Side-chain chemistry at a nanobody interface with a DUF3830 protein

A protein surface that mixes charged and aromatic side chains poses two problems at once. A binder has to cover the nonpolar groups closely, and it has to leave each nearby charge either a partner or access to water. The site considered here, on a DUF3830 family protein from Jiangella, set arginines and acidic residues beside tryptophan, tyrosine and valine.

Target sequence: MTQKRIRLESGGVAAEALLLEENAPKATAALWEMLAEPIERKLISAKWSGDVGVLHPGEGPLRDVAELENPVTSIYPGAVVMRPRGSEILIGYGVGEYRWAVGVDYTTRLAKIVTNRTEFLSVVARTADQGPSTITVGRV

Starting nanobody (VHH) sequence: QLQLVESGGGLVQAGGSMRLSCAASGSLTNYLYGWHRQAPGKQRELVAAILDGRTAYDDSVKGRFTISRDNTKNTVYLQMNSLKVEDTAVYYCARFDSPADPEPYWGQGTQVTVSS

Predicted complex (target, then binder):
């Protein structure tokens, strides 16, 4: 079975992320379905979770994935994690931890960046200093 | 569109009790719900928060206020005991969809007035 990859592009820089299909089968399948057409979303930097970029997928198949798969609290550089029901997708550009006012919480780790990592993460990091940007997500 | 409707506010004597309710038009699960308050001339401040079974409280209300929820009624409660004059404020229910982007949905607010 061919491992699926997604393309992430922001600020003229593109990277590929490998979908962790065995570890997060429902989340990755729903994301893949949503990406039958590329999506374009606002990319922002997290305020409380550390060095993390955030996008909101909106309506679509991810809303049906209530289960927490491959659960993590830490968000490492190049990790792609998702809150249940796809309410947000987060990309670590440094050290992060998913946090609420009530403390740390779990997300599904569903992908990892495998190409052009350093350059792409530096683009995500700019949202902390330069404000929101745009990210395009699609199938490879 | 999400709707948050607060109720239960009013006038109460110091030392008394009051229960606020926040009815949400959708499921409470996976969203942080908070009660905030704003006294005249002050900034809106978080009083209590609940995410599923986990809670957090501002130090000024700890031990006196209890946040809870009823998932079957999609309602969040704030039980306020041992009320003080300094608890006088407009109390707002809020839903946070993300800890990363704190743009909450707000209710209209309910006035709580504590008289001596």
């Amino acid at each position: 079975m061919t491992q699926k990859r997604i393309r992430l592009e922001s600020g003229g820089v593109a990277a590929e992320a490998l979908l962790l299909e065995e570890n997060a089968p429902k989340a990755t399948a729903a994301l893949w379905e949503m990406l039958a057409e590329p999506i374009e979303r606002k990319l922002i930097s997290a305020k409380w979770s550390g060095d993390v970029g955030v996008l909101h997928p909106g309506e679509g198949p991810l809303r049906d994935v209530a289960e927490l798969e491959n659960p993590v609290t830490s968000i490492y550089p190049g990790a792609v994690v998702m809150r249940p029901r796809g309410s947000e997708i987060l990309i670590g550009y440094g050290v992060g931890e998913y946090r609420w006012a009530v403390g740390v919480d779990y997300t599904t780790r569903l992908a990892k960046i495998v190409t052009n990592r350093t350059e792409f993460l530096s683009v995500v990091a700019r949202t902390a200093d330069q404000g929101p940007s745009t990210i395009t997500v699609g199938r490879v | 569109q999400l709707q948050l409707v607060e109720s239960g506010g009013g006038l109460v004597q110091a030392g008394g009790s009051m229960r606020l309710s926040c009815a949400a038009s959708g499921s409470l699960t996976n969203y942080l719900y908070g009660w905030h308050r704003q006294a005249p001339g002050k900034q809106r401040e978080l009083v209590a928060a609940i995410l599923d079974g986990r809670t957090a409280y501002d130090d000024s209300v700890k031990g006196r206020f209890t946040i809870s929820r009823d998932n079957t009624k999609n309602t969040v409660y704030l039980q306020m005991n041992s009320l003080k004059v300094e608890d006088t404020a407009v109390y707002y229910c809020a839903r946070f969809d993300s800890p990363a982007d704190p743009e909450p949905y707000w209710g209209q607010g309910t006035q709580v007035t504590v008289s001596s």

All structures were computed, and each verdict on binding was a prediction from scoring a modelled interface, not a measurement. Numbering ran sequentially along each chain, without an antibody scheme, and CDR1 to CDR3 denote the nanobody's binding loops. Each variant was made from the best design so far, the incumbent, and compared with it.

1. The first variant combined N30Q in CDR1 with D97F in CDR3, lengthening an amide and trading a carboxylate for an aromatic ring. The starting design had no reliable placement on the target, so none of its residues had assignable contacts. Predicted binding was reduced, and the start remained the incumbent. The variant could not be placed reliably either, and neither substitution could be blamed alone.

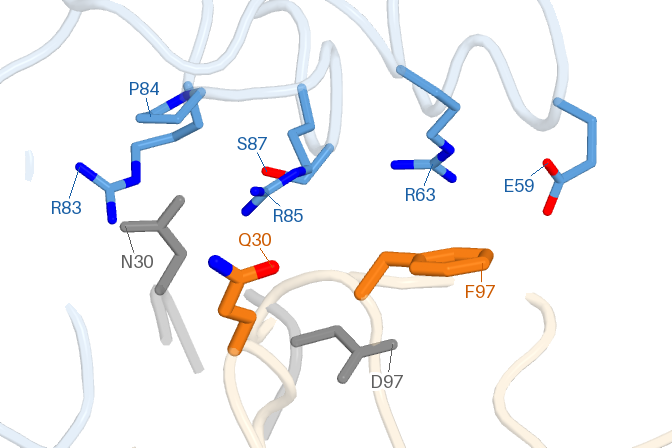
Binder substitutions N30Q and D97F are shown with target Glu59, Arg63, Arg85 and Ser87, with old side chains gray, new ones orange and target residues blue. Throughout, dashed lines are the polar contacts of just the one model drawn; only those that persist from model to model count as bonds in the text.

2. F96W enlarged an aromatic residue in CDR3 whose partners were unknown. Predicted binding was essentially unchanged, and the substitution was not kept. The complex remained uncertain, with no sign that the larger ring offered anything useful.

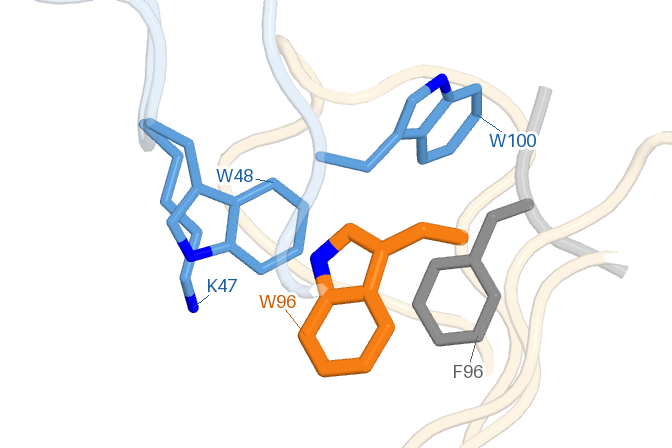
Binder substitution F96W is shown with target Lys47, Trp48 and Trp100.

3. L32I moved the branch point of a CDR1 side chain, also without assigned contacts, closer to the backbone. This variant was inferior by the score and was dropped. No dependable contacts explained the loss, although the two residues are isomers, which suggested that shape mattered.

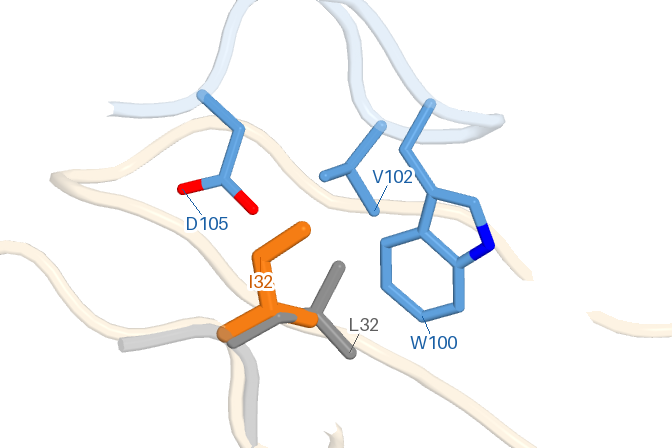
Binder substitution L32I is shown with target Trp100, Val102 and Asp105, the old binder laid onto the new pose.

4. In CDR2, R54H replaced a long cation of undetermined role with a shorter, mostly neutral ring. Predicted binding was reduced, so arginine stayed. Lost charge or lost reach may have been responsible, but the model was too uncertain to distinguish them.

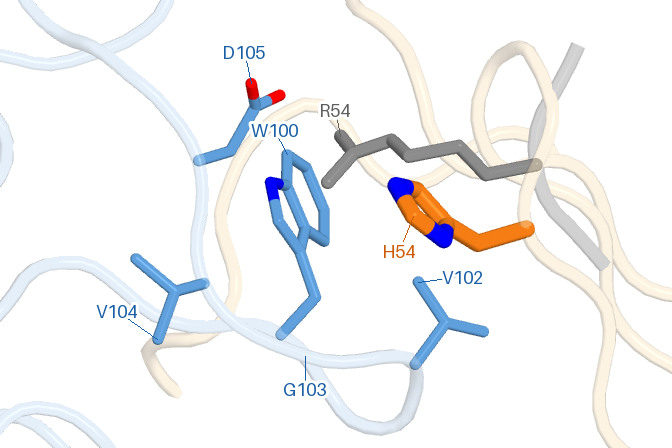
Binder substitution R54H is shown with target Trp100, Val102, Val104 and Asp105.

5. L32A cut the binder's Leu32, still without known partners, back to a methyl group. The result was inferior by the score and was set aside. It gave no trustworthy geometry, but with isoleucine also disfavored, both the size and the shape of leucine appeared to count.

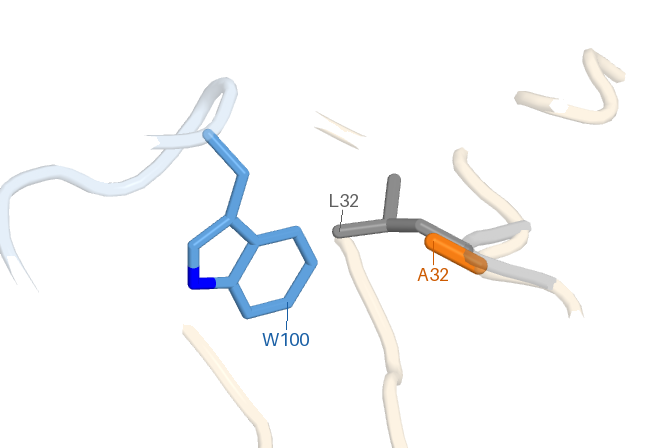
Binder substitution L32A is shown with target Trp100, the old binder superimposed on the new pose.

6. R54L removed the positive charge from the same CDR2 position as before, while P99G freed the CDR3 backbone from a proline ring. Neither original residue had established contacts. Predicted binding was reduced, and the start was retained. The placement stayed unresolved, and the effects of lost charge and added flexibility could not be separated.

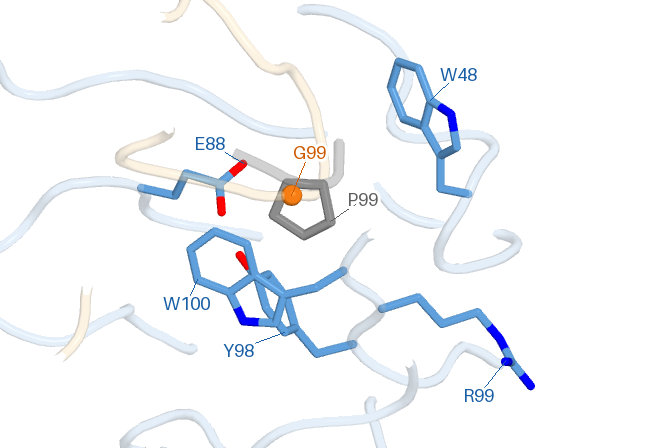
Binder substitution P99G is shown with target Trp48, Glu88, Tyr98 and Trp100.

7. S98G removed a small polar CDR3 side chain whose surroundings were undefined. The variant was superior by the score and became the incumbent. The nanobody now had a credible placement, in which its Gly98 only grazed target Glu88, Tyr98 and Trp100. Such light contact suggested an indirect benefit: glycine may have relieved crowding or allowed a loop conformation that was costly for serine.

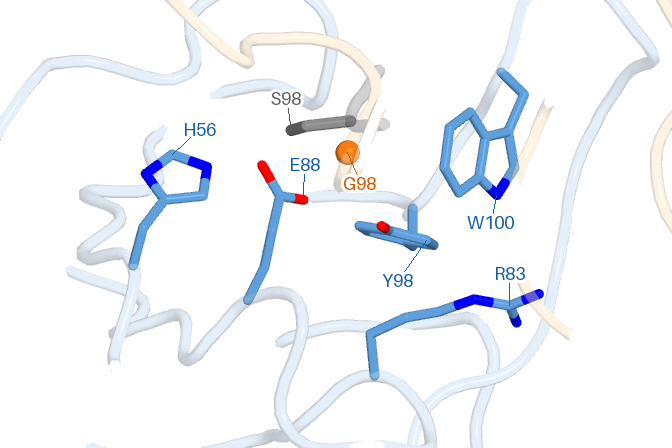
Binder substitution S98G is shown with target Glu88, Tyr98 and Trp100.

8. N30V put a branched hydrocarbon in place of the binder's Asn30, which had rested against target loop residues Pro84 and Arg85 and hydrogen-bonded to the latter. Predicted binding was about the same, and the incumbent stood. Val30 made a backbone hydrogen bond to target Arg83, while binder Thr29 lost its backbone bond to target Arg85 and binder Tyr31 lost its packing there. A close approach between binder Arg95 and target Arg63 also disappeared, so reduced repulsion may have helped offset the losses.

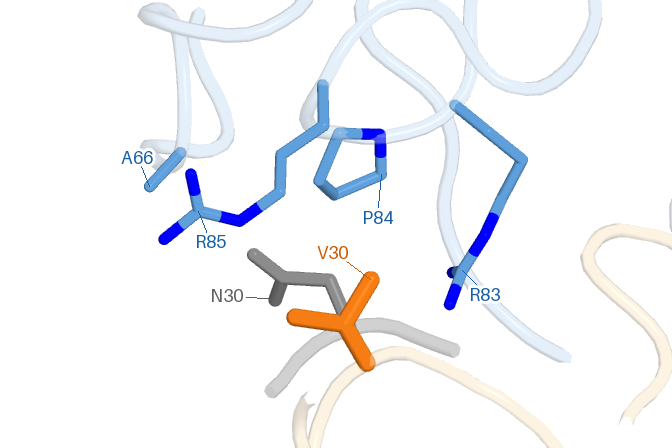
Binder substitution N30V is shown with target Arg83, Pro84 and Arg85.

9. L32I was paired with P99S. The binder's Leu32 had lain against target Trp100, and its Pro99 against target Trp48, Tyr98, Arg99 and Trp100. Predicted binding was greatly reduced, and both substitutions were discarded. The variant no longer docked convincingly. Proline's nonpolar ring suits aromatic surfaces better than serine's hydroxyl does, but L32I had already been unfavorable alone, so either or both could have contributed.

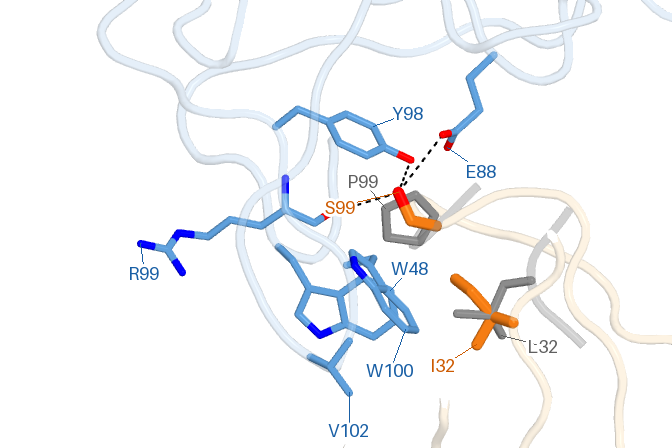
Binder substitutions L32I and P99S are shown with target Trp48, Tyr98, Arg99 and Trp100.

10. Within CDR3, D97E lengthened an acidic side chain and A100S added a hydroxyl. Binder Asp97 had formed a salt bridge with Arg63 in a target helix, and had met target Ser87 through packing and a backbone hydrogen bond. Binder Ala100 had touched target Ala46. Predicted binding was improved, and both substitutions joined S98G in the incumbent. Glu97 and Ser100 kept the same contacts, while binder Thr29 lost its backbone bond to target Arg85. The contacts therefore did not explain the gain, and neither substitution could take sole credit.

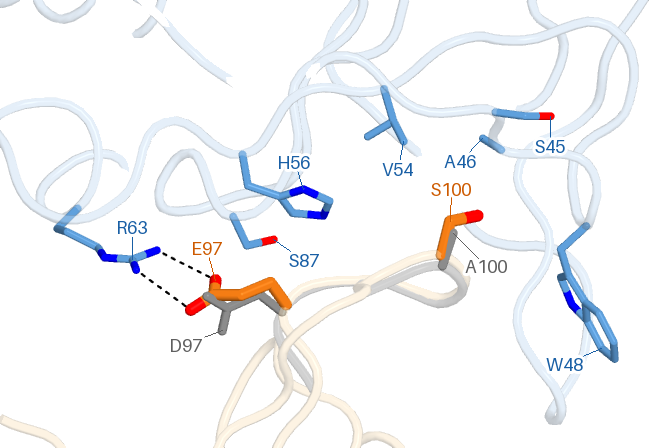
Binder substitutions D97E and A100S are shown with target Ala46, Arg63 and Ser87.

11. L51H and E97H introduced histidines into CDR2 and CDR3. Binder Leu51 had covered target Trp100 and Val102, while binder Glu97 had engaged target Arg63 and Ser87. By the score this variant was far inferior, and it was rejected. No reliable complex remained to inspect. Adding polarity to a hydrophobic contact and removing the acid from a salt bridge were both plausible causes.

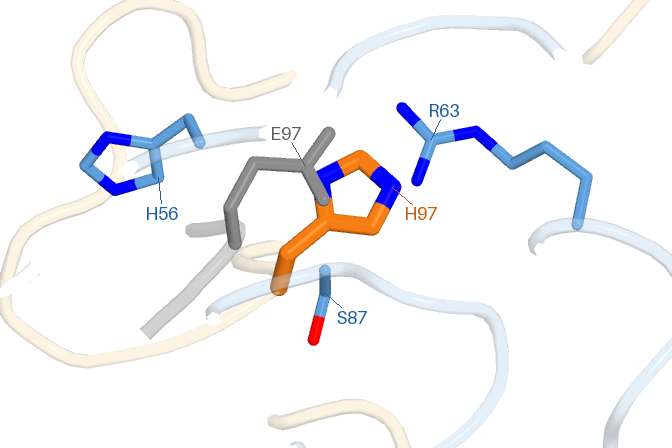
Binder substitution E97H is shown with target His56, Arg63 and Ser87.

12. N30D added a negative charge to CDR1, and P99F placed a large ring in CDR3. Binder Asn30 had touched target Pro84, with a backbone hydrogen bond to Arg83 and another hydrogen bond to Arg85. Binder Pro99 had sat against target Trp48, Tyr98, Arg99 and Trp100. Predicted binding was sharply reduced, leaving the incumbent in place. The variant's placement was uncertain. Phenylalanine may have been too bulky or failed to hold the loop's shape, though a cost from the aspartate could not be excluded.

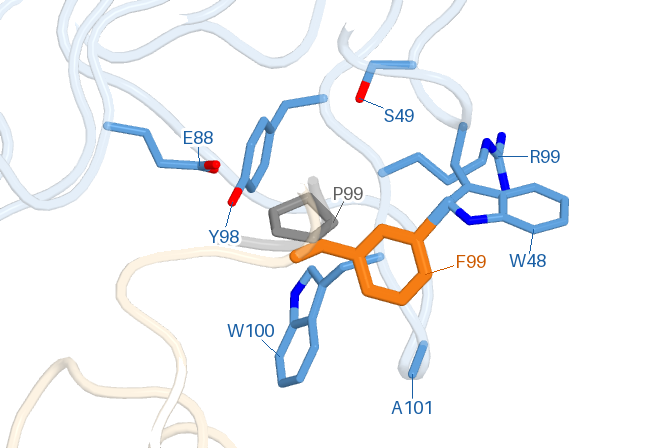
Binder substitution P99F is shown with target Trp48, Tyr98, Arg99 and Trp100.

13. E97T put a short, neutral residue where the binder's glutamate had paired with target Arg63 and contacted Ser87. The variant was inferior by the score, so glutamate was kept. Thr97 preserved the packing and backbone bond with Ser87 but lacked the salt bridge, the likeliest source of the loss. Other contacts changed too: binder Asn30 lost its bond to target Arg85, and binder Ser100 left target Ala46 while gaining a backbone bond to Glu88. New packing of binder Arg54 and Pro102 against target Asp105 and His56, respectively, did not compensate.

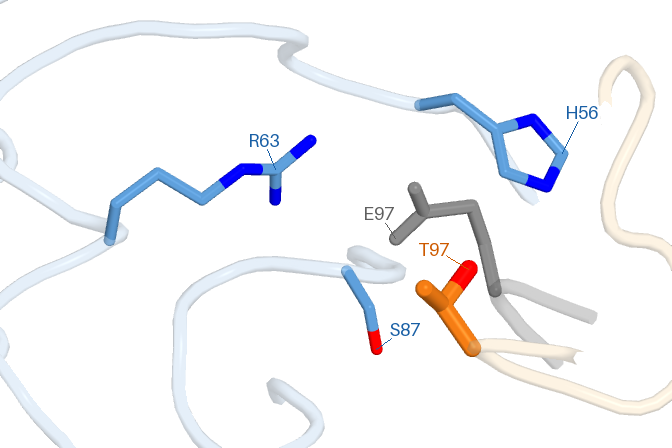
Binder substitution E97T is shown with target His56, Arg63 and Ser87.

14. N30M and S100M installed two flexible, nonpolar side chains. Binder Asn30 had contacted target Arg83, Pro84 and Arg85, and binder Ser100 had touched target Ala46. Predicted binding was effectively unchanged, and neither methionine was carried forward. Met30 kept the Arg83 and Pro84 contacts but lost the bond to Arg85. Met100 reached target Ala46, Trp48 and Val54 and made backbone hydrogen bonds to His56 and Glu88. These additions may have been cancelled by the losses, which included the packing of binder Tyr31 against target Arg85 and of binder Glu97 against target Ser87.

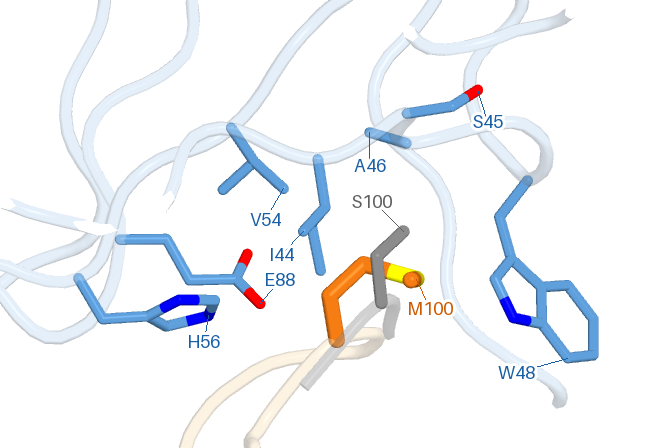
Binder substitution S100M is shown with target Ala46, Trp48, Val54, His56 and Glu88.

15. T29D placed an acid in CDR1 where threonine had only brushed target Arg85. The score did not meaningfully separate this variant from the incumbent, which was retained. Aspartate made equally slight contact and formed no salt bridge, presumably because opposite charges gain little unless the backbone positions them to meet.

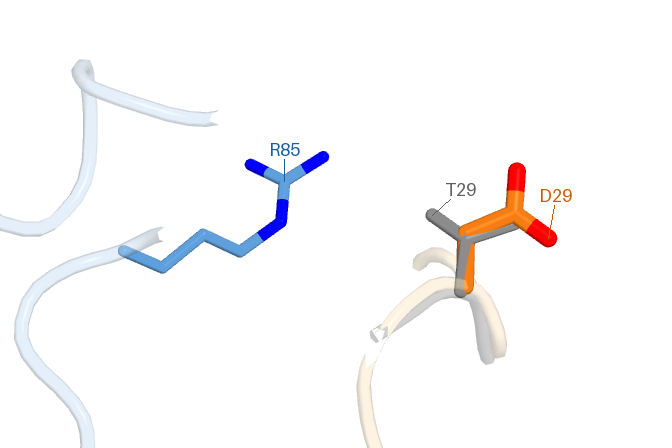
Binder substitution T29D is shown with target Arg85.

16. N30G removed the side chain of binder Asn30, the residue that had rested on target Pro84 and bonded to Arg83 and Arg85. Predicted binding was greatly improved, making this variant the incumbent. The nanobody shifted on the target, and Gly30 formed a backbone hydrogen bond to target Ser87. Binder Thr29 gained a backbone bond to target Arg63 and packing against Arg85, while binder Tyr31 left Arg85 and hydrogen-bonded to target Glu59. Binder Leu51 and Arg54 gave up their packing against target Val102. Since valine had brought no gain in an earlier incumbent, losing the amide seemed insufficient as an explanation. Glycine's small size or backbone freedom probably allowed CDR1 to settle differently.

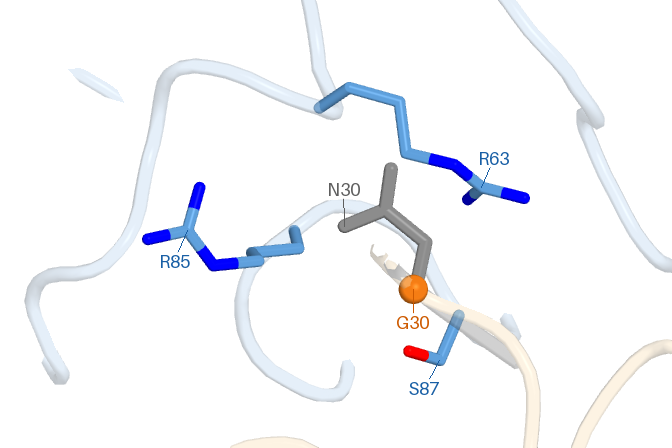
Binder substitution N30G is shown with target Arg63, Arg85 and Ser87, the old binder laid onto the new pose.

The best design overall carried N30G, D97E, S98G and A100S. It was far superior to the start by the score, and its interface was modelled with confidence.

Final nanobody sequence: QLQLVESGGGLVQAGGSMRLSCAASGSLTGYLYGWHRQAPGKQRELVAAILDGRTAYDDSVKGRFTISRDNTKNTVYLQMNSLKVEDTAVYYCARFEGPSDPEPYWGQGTQVTVSS

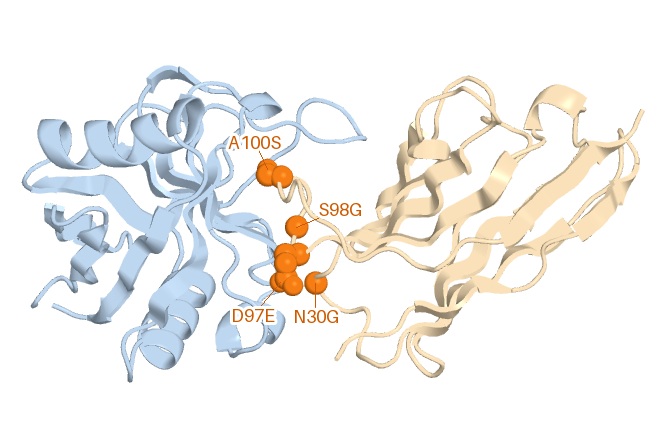
The whole final complex is shown with the target pale blue, the binder pale orange and the side chains that differ from the start as orange spheres.

The predictions favored glycine at binder positions 30 and 98, each supported by a single substitution. They also favored keeping the nonpolar binder residues Leu32, Leu51 and Pro99, which all met target Trp100 in the final model. Of these three, only Leu32 was varied alone.

Polar partners completed the modelled interface. Binder Asp52, Arg54 and Glu103 formed salt bridges with target Arg85, Asp105 and Lys42, respectively, although Arg54 also lay near the like charge of target Arg83. Binder Tyr31 and Ser100 hydrogen-bonded to target Glu59 and Glu88. Glutamate was preferred to threonine at binder position 97 while it paired with target Arg63, but in the shifted final pose it lay against His56, so its role there was less certain.

The predictions argued against shrinking or rebranching binder Leu32 and against removing the charge at positions 54 or 97. On the weaker evidence of paired substitutions, they also disfavored replacing Pro99 or making position 51 polar. Larger side chains at positions 96 and 100 brought no net gain in the variants tried, and the largest predicted improvement came from taking a side chain away.